The target is a GGDEF domain-containing protein from an Actinomycetes bacterium, possibly just one domain of it.

Target sequence: MSDNPEFSHSPDFSHNGIRDDLTHSVAPPLFYLHVDRMIAGCMRNGHPFSLIDFTLPSDGTSQQVLDLAHSISLSMRKEDLCGRLGRYQFNVALGGDIRAGQELCKRVRASLLSEVTTHSAQWEKGESALDLFYRLDQLSEI

Starting binder: MSREEREEIERIIRQLRRLIAFIFMLIFVGAGEEEKYLKATAEIQNNPSLYDPDSELYKSFAASR

Folding the sequences together gives this model.
């Protein structure tokens, strides 16, 4: 992968479909599949479900990506799922409402020195997984 | 290109890759072929030309906008 001179040492983003090569967070293909299945379960049992986005600035370093992944891992529950979905982006899938997502964001921010942008979206009945991901992306564009 | 423009392009590319992943999920997982879904989607998402600013695909995509 070639480097852009203005952005030397940009973090690598590659995976095997299961795990991210840099952070060992869940890779996007497996993360999407799990979210799809988690939503199907929540539809059946009525439990709330939320997605949380954590995004570093585009001038972030590999160390900052690793620190964010570590902070999320320490802050999330054992049953929560963390995926690295882009060079600077992580998502967490959790079986909880928007408040649970906001509490996770507070814990992650408390353990980080660098800036991170967060957005949360609680799944609404009738939304597909793709609908929910899209709605979460729209929040980051505001 | 500005930082803001680069971030927008990377966001669009990520969204396209996600859409393709869900299409593959419908095809392969619906047919009980989860492992094929994971492998095929990873091959597309790991394509170096999509992350290389000098690639023909990236240049073509940027020029079309």
């Amino acid at each position: 992968m070639s480097d852009n001179p203005e952005f030397s040492h940009s973090p690598d983003f590659s995976h095997n479909g299961i795990r991210d090569d840099l952070t060992h967070s869940v890779a996007p293909p497996l993360f999407y599949l799990h979210v799809d299945r988690m939503i199907a379960g929540c539809m059946r049992n009525g439990h709330p479900f939320s997605l949380i986005d954590f995004t570093l600035p585009s001038d972030g370093t590999s160390q900052q990506v690793l620190d964010l992944a570590h902070s999320i891992s320490l802050s999330m529950r054992k049953e929560d799922l963390c995926g690295r979905l882009g060079r600077y982006q992580f998502n967490v899938a959790l079986g909880g409402d928007i408040r649970a997502g906001q509490e996770l964001c507070k814990r992650v921010r408390a353990s980080l020195l660098s800036e991170v942008t967060t957005h949360s979206a609680q799944w609404e009945k009738g939304e597909s997984a793709l609908d929910l991901f899209y709605r979460l992306d729209q929040l980051s564009e505001i | 290109m500005s930082r803001e423009e680069r971030e927008e392009i990377e966001r669009i590319i990520r969204q396209l890759r996600r859409l393709i992943a869900f299409i593959f999920m419908l095809i392969f997982v619906g047919a009980g072929e989860e492992e094929k879904y994971l492998k095929a989607t990873a091959e597309i998402q790991n394509n170096p030309s999509l992350y290389d600013p000098d690639s023909e695909l990236y240049k073509s995509f940027a020029a079309s906008r």

All structures and binding effects here were predicted by computation, and none was measured experimentally.

## Variant 1

Mutating Q to Y at position 15, L to F at 19 and E to D at 34 was predicted to make the binder bind much more weakly than the starting design, the first reference. Q15 had hydrogen-bonded to target D137, L19 had grazed target L130, and E34 had formed a salt bridge with target R37. The variant could not be placed reliably, so its contacts were unknown.

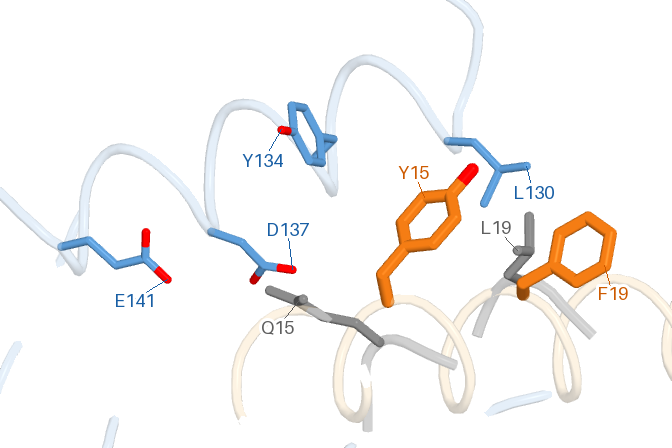
Q15Y and L19F near target L130, Y134, D137 and E141, with old side chains gray, new ones orange and target residues blue. Dashes in these pictures mark polar contacts in a single prediction; some don't hold up in repeat predictions, and the text doesn't count them.

## Variant 2

With R to E at position 14, R to L at 18 and M to F at 25, predicted binding was far weaker. Both arginines had paired with target D137, and M25 had rested against target Y32, L33 and D36. No dependable pose emerged, but removing two positive charges and adding a negative one near an aspartate was plausibly costly.

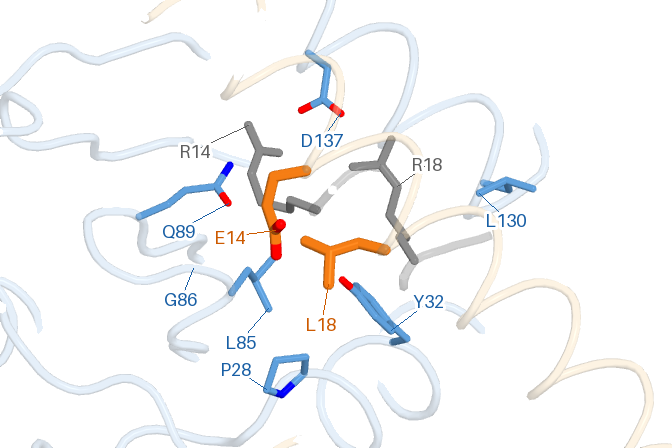
R18L and R14E overlaid on the earlier pose, near target Y32, Q89, L130 and D137.

## Variant 3

Changing K to A at position 36 and D to S at 52 gave much weaker predicted binding. Neither original residue had touched the target consistently and the variant's placement was uncertain, so contacts offered no explanation.

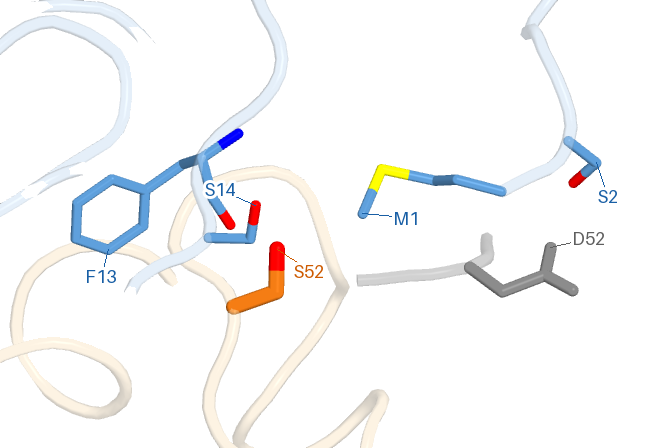
D52S overlaid on the earlier pose, near target M1, S2, F13 and S14.

## Variant 4

The variant with F to L at position 24, E to A at 43 and Q to L at 45 was predicted to bind more tightly and became the reference. Only position 45 met the target, trading a hydrogen bond to H15 for light contact with H15, P28 and Y32. Elsewhere, binder R17 gained a hydrogen bond to the backbone of target L85, while a few other contacts came and went. No single mutation could be credited.

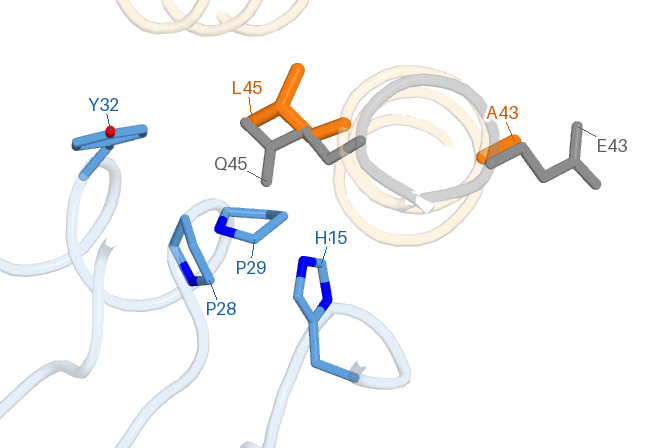
Q45L and E43A, with target H15, P28, P29 and Y32.

## Variant 5

R to L at position 17 and Y to M at 51 weakened predicted binding. Leucine could not make R17's hydrogen bond to target L85. Y51 had lain against target F13 and G86 and made a backbone hydrogen bond to R87, and methionine kept none of this. Binder R14 also lost its salt bridge to target D137.

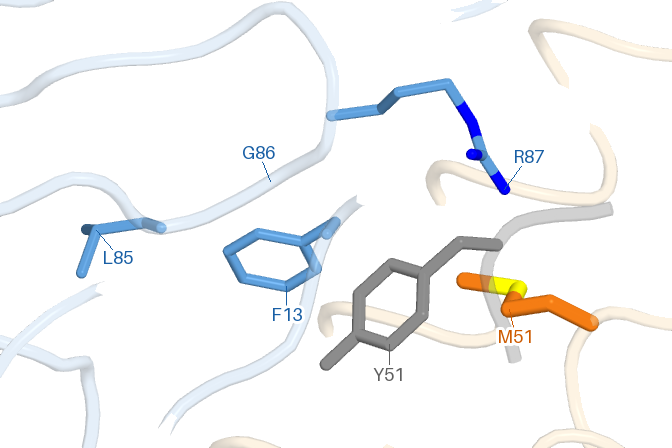
Y51M beside target F13, L85, G86 and R87.

## Variant 6

Combining L to E at position 26, D to S at 52 and Y to F at 58 gave a design predicted to bind more tightly, and it became the reference. None of the new side chains held a target contact. Binder E7 and R14 gained hydrogen bonds to target S58 and Q89, but R17 lost its own, leaving the gain largely unexplained. S52, also present in variant 3, was evidently tolerable here.

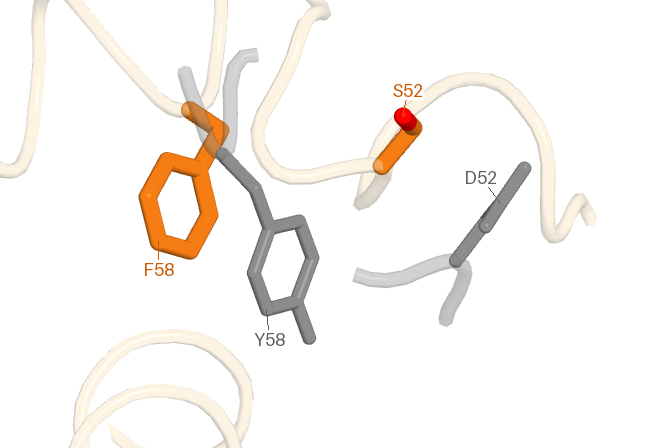
D52S and Y58F, with the old binder overlaid on the new pose and no target residue close enough to show.

## Variant 7

Predicted binding became much weaker with I to L at position 23, M to K at 25 and L to F at 38. Position 23 stayed off the interface. K25 gained a salt bridge to target D36 but lost methionine's contact with Y32, while F38 added target L33 to its neighbors. A charge may have suited this largely hydrophobic patch poorly, or the ring may have crowded it.

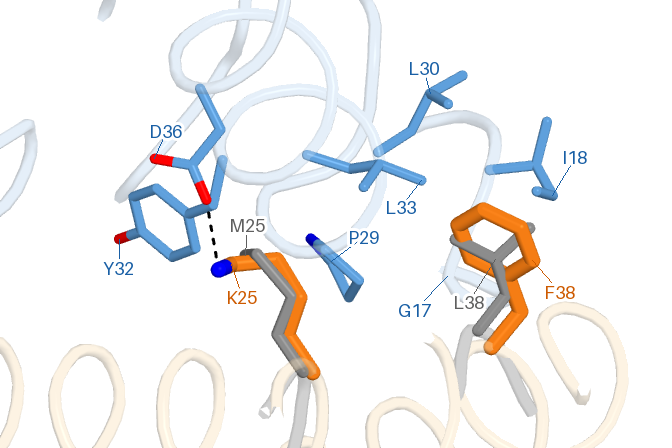
L38F and M25K among target I18, P29, L30, Y32, L33 and D36.

## Variant 8

A design carrying I to T at position 12, A to Q at 31 and Y to F at 37 was predicted to bind more weakly. F37 still touched target P29 and L33 but, lacking the hydroxyl, lost the hydrogen bond to P29's backbone. The other two positions made no lasting target contact, though they could have affected the binder's fold.

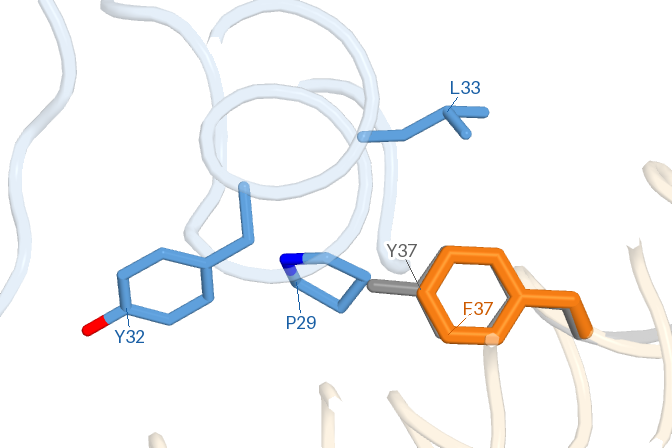
Y37F beside target P29, Y32 and L33.

## Variant 9

R to Y at position 6 and I to A at 13 led to tighter predicted binding, making this the reference. R6 had only brushed target S58. Tyrosine, offering both a ring and a hydroxyl, settled against target F7, S58 and Y88 and hydrogen-bonded to S10 and Y88. Binder R17 also regained its bond to target L85. A13 stayed off the interface, but an indirect contribution remained possible.

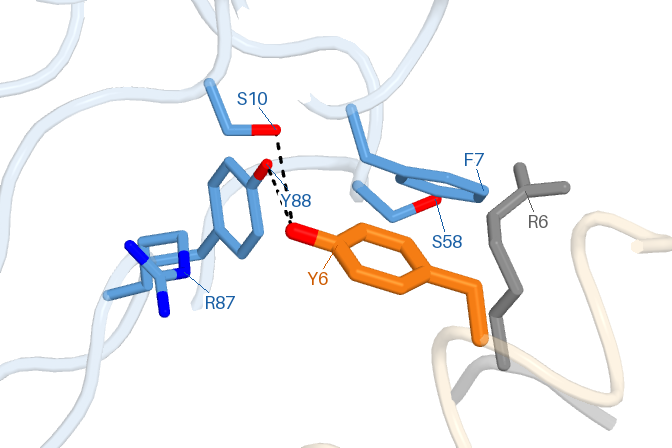
R6Y among target F7, S10, S58, R87 and Y88.

## Variant 10

After mutating R to T at position 17, M to V at 25 and L to Q at 38, the binder was predicted to bind far more weakly. T17 no longer reached target F13 or L85, the shorter V25 lost target Y32, and polar Q38 left target P29 and L30. As in variant 7, the drop coincided with losing Y32 at position 25.

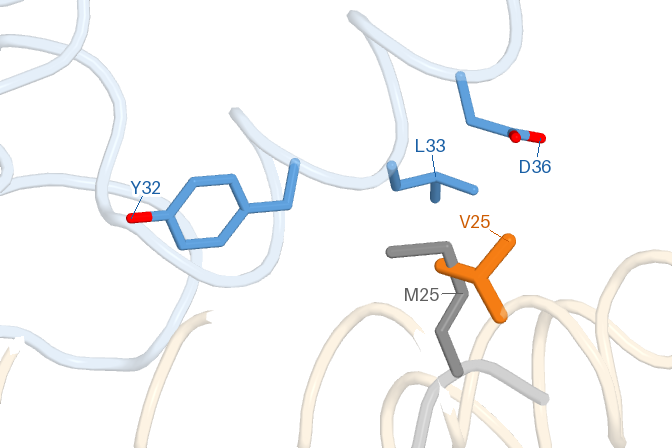
M25V facing target Y32, L33 and D36.

## Variant 11

Reverting Y to R at position 6, together with Y to F at 37, left predicted binding about the same, and the reference was kept. R6 replaced tyrosine's network with a hydrogen bond to target S58, and F37 again lost the bond to target P29. New contacts from binder E7 and E10 may have compensated. The result cautioned against crediting Y6 alone for variant 9 or blaming F37 alone for variant 8.

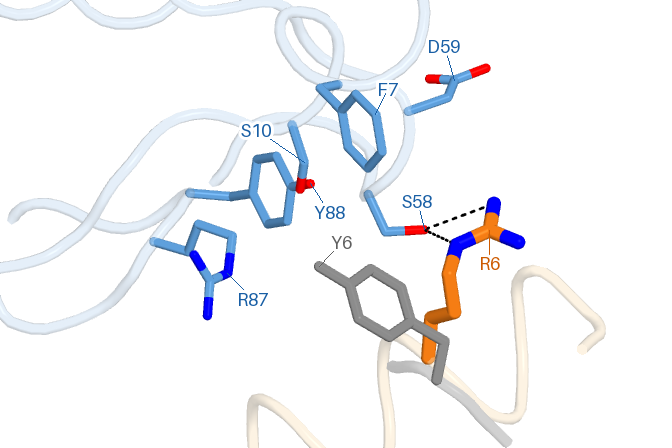
Y6R near target F7, S10, S58, D59, R87 and Y88.

## Variant 12

Q to N at position 15 and F to Q at 22 made the binder bind more weakly in the prediction. The shorter N15 lost hydrogen bonds to target D137 and E141. F22 had spanned target Y32, D36, A129, L130 and F133, whereas Q22 reached only L130, suggesting that this mostly nonpolar site favored a large hydrophobic side chain.

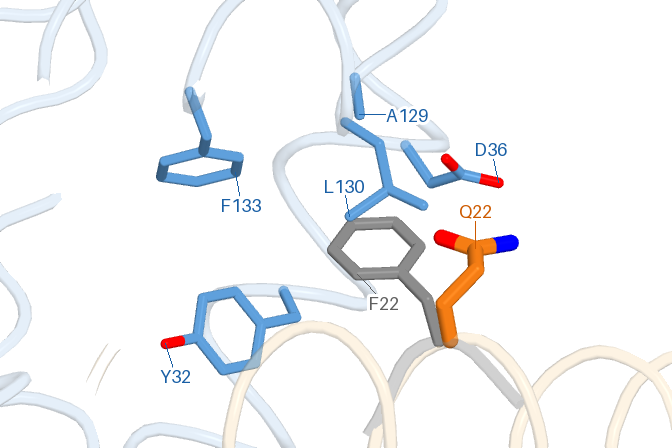
F22Q against target Y32, D36, A129, L130 and F133.

## Variant 13

Much weaker binding was predicted for M to A at position 1 with Y to L at 37. Alanine gave up contacts with target M1 and F7. Unlike phenylalanine earlier, L37 lost touch with target P29 and L33, and binder V29 also came away from L33. This hinted that the ring at 37 mattered more than its hydroxyl.

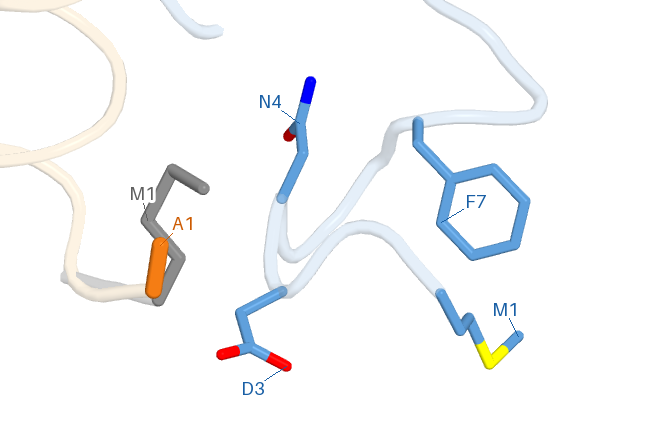
M1A near target M1, D3, N4 and F7.

## Variant 14

The variant with E to P at position 10, Q to T at 15 and L to A at 38 was predicted to bind much more weakly. Proline removed the salt bridge to target R87 and probably strained the first helix. T15 lost both hydrogen bonds to the target's acids, and A38 touched target G17 and I18 instead of P29 and L30.

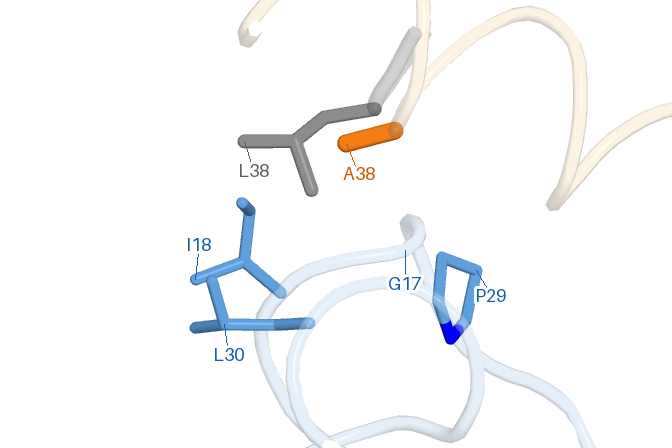
L38A near target G17, I18, P29 and L30.

## Variant 15

Mutating R to K at position 3, E to Y at 34 and N to R at 46 sharply weakened predicted binding. K3 kept the charge but not the salt bridge to target D59. Y34 still touched target L33 but could not pair with R37, and R46 lost the hydrogen bond to target H15's backbone. Any of these losses could have contributed.

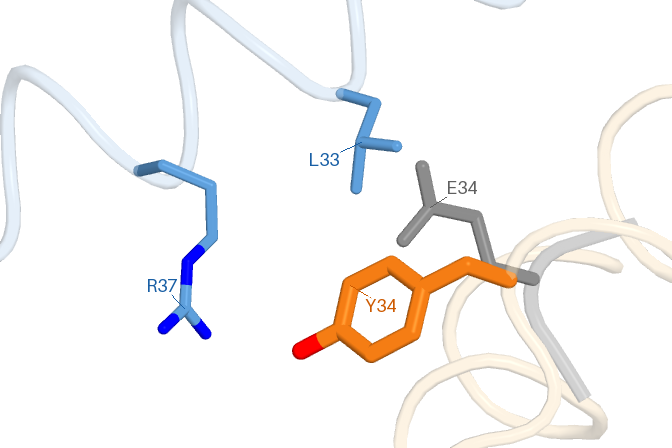
E34Y beside target L33 and R37.

## Variant 16

With R to Y at position 18, E to Q at 34 and P to G at 53, the design was expected to bind far more weakly. Y18 lay among the target's aromatics but lost the salt bridge to D137, and Q34 reduced the salt bridge with target R37 to a hydrogen bond. Position 53 made no stable contact. The binder also shifted, and its Y6 lost target F7 and S10.

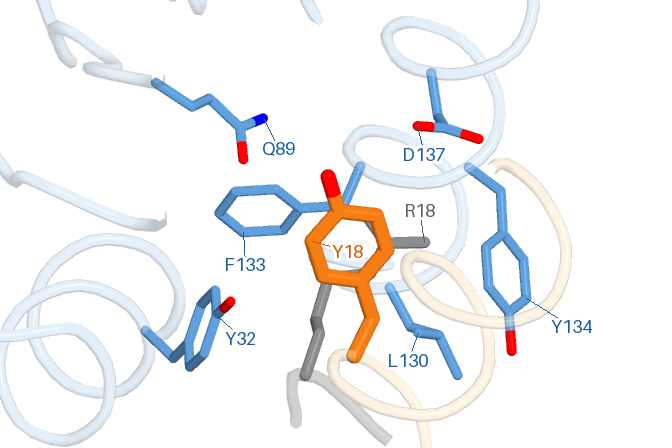
R18Y among target Y32, Q89, L130, F133, Y134 and D137.

## The resulting design

Variant 9, which carried forward the mutations of variants 4 and 6, was best overall. It had a confidently modelled interface and was predicted to bind much more tightly than the start.

Final binder: MSREEYEEIERIARQLRRLIAFILMEIFVGAGEEEKYLKATAAILNNPSLYSPDSELFKSFAASR

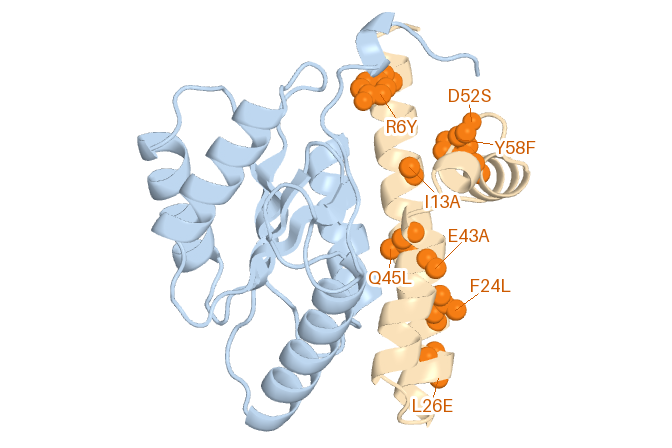
The final complex, with the target pale blue, the binder pale orange and side chains that differ from the start as orange spheres.

The predictions favored a hydrophobic center: binder F22 and M25 against the target surface formed by Y32, L33, L130 and F133, with an aromatic ring at 37 and leucine at 38 around target P29. Around it they favored matched charges, with binder R14 and R18 at target D137, R3 at D59, E10 at R87 and E34 at R37. Binder Q15, R17 and N46 supplied hydrogen bonds, while position 6 accepted tyrosine or arginine.

Since mutations always came in groups, these preferences are inferences. The predictions argued against shrinking the central side chains or making them polar, shortening Q15, breaking the salt bridges and putting proline within the first helix.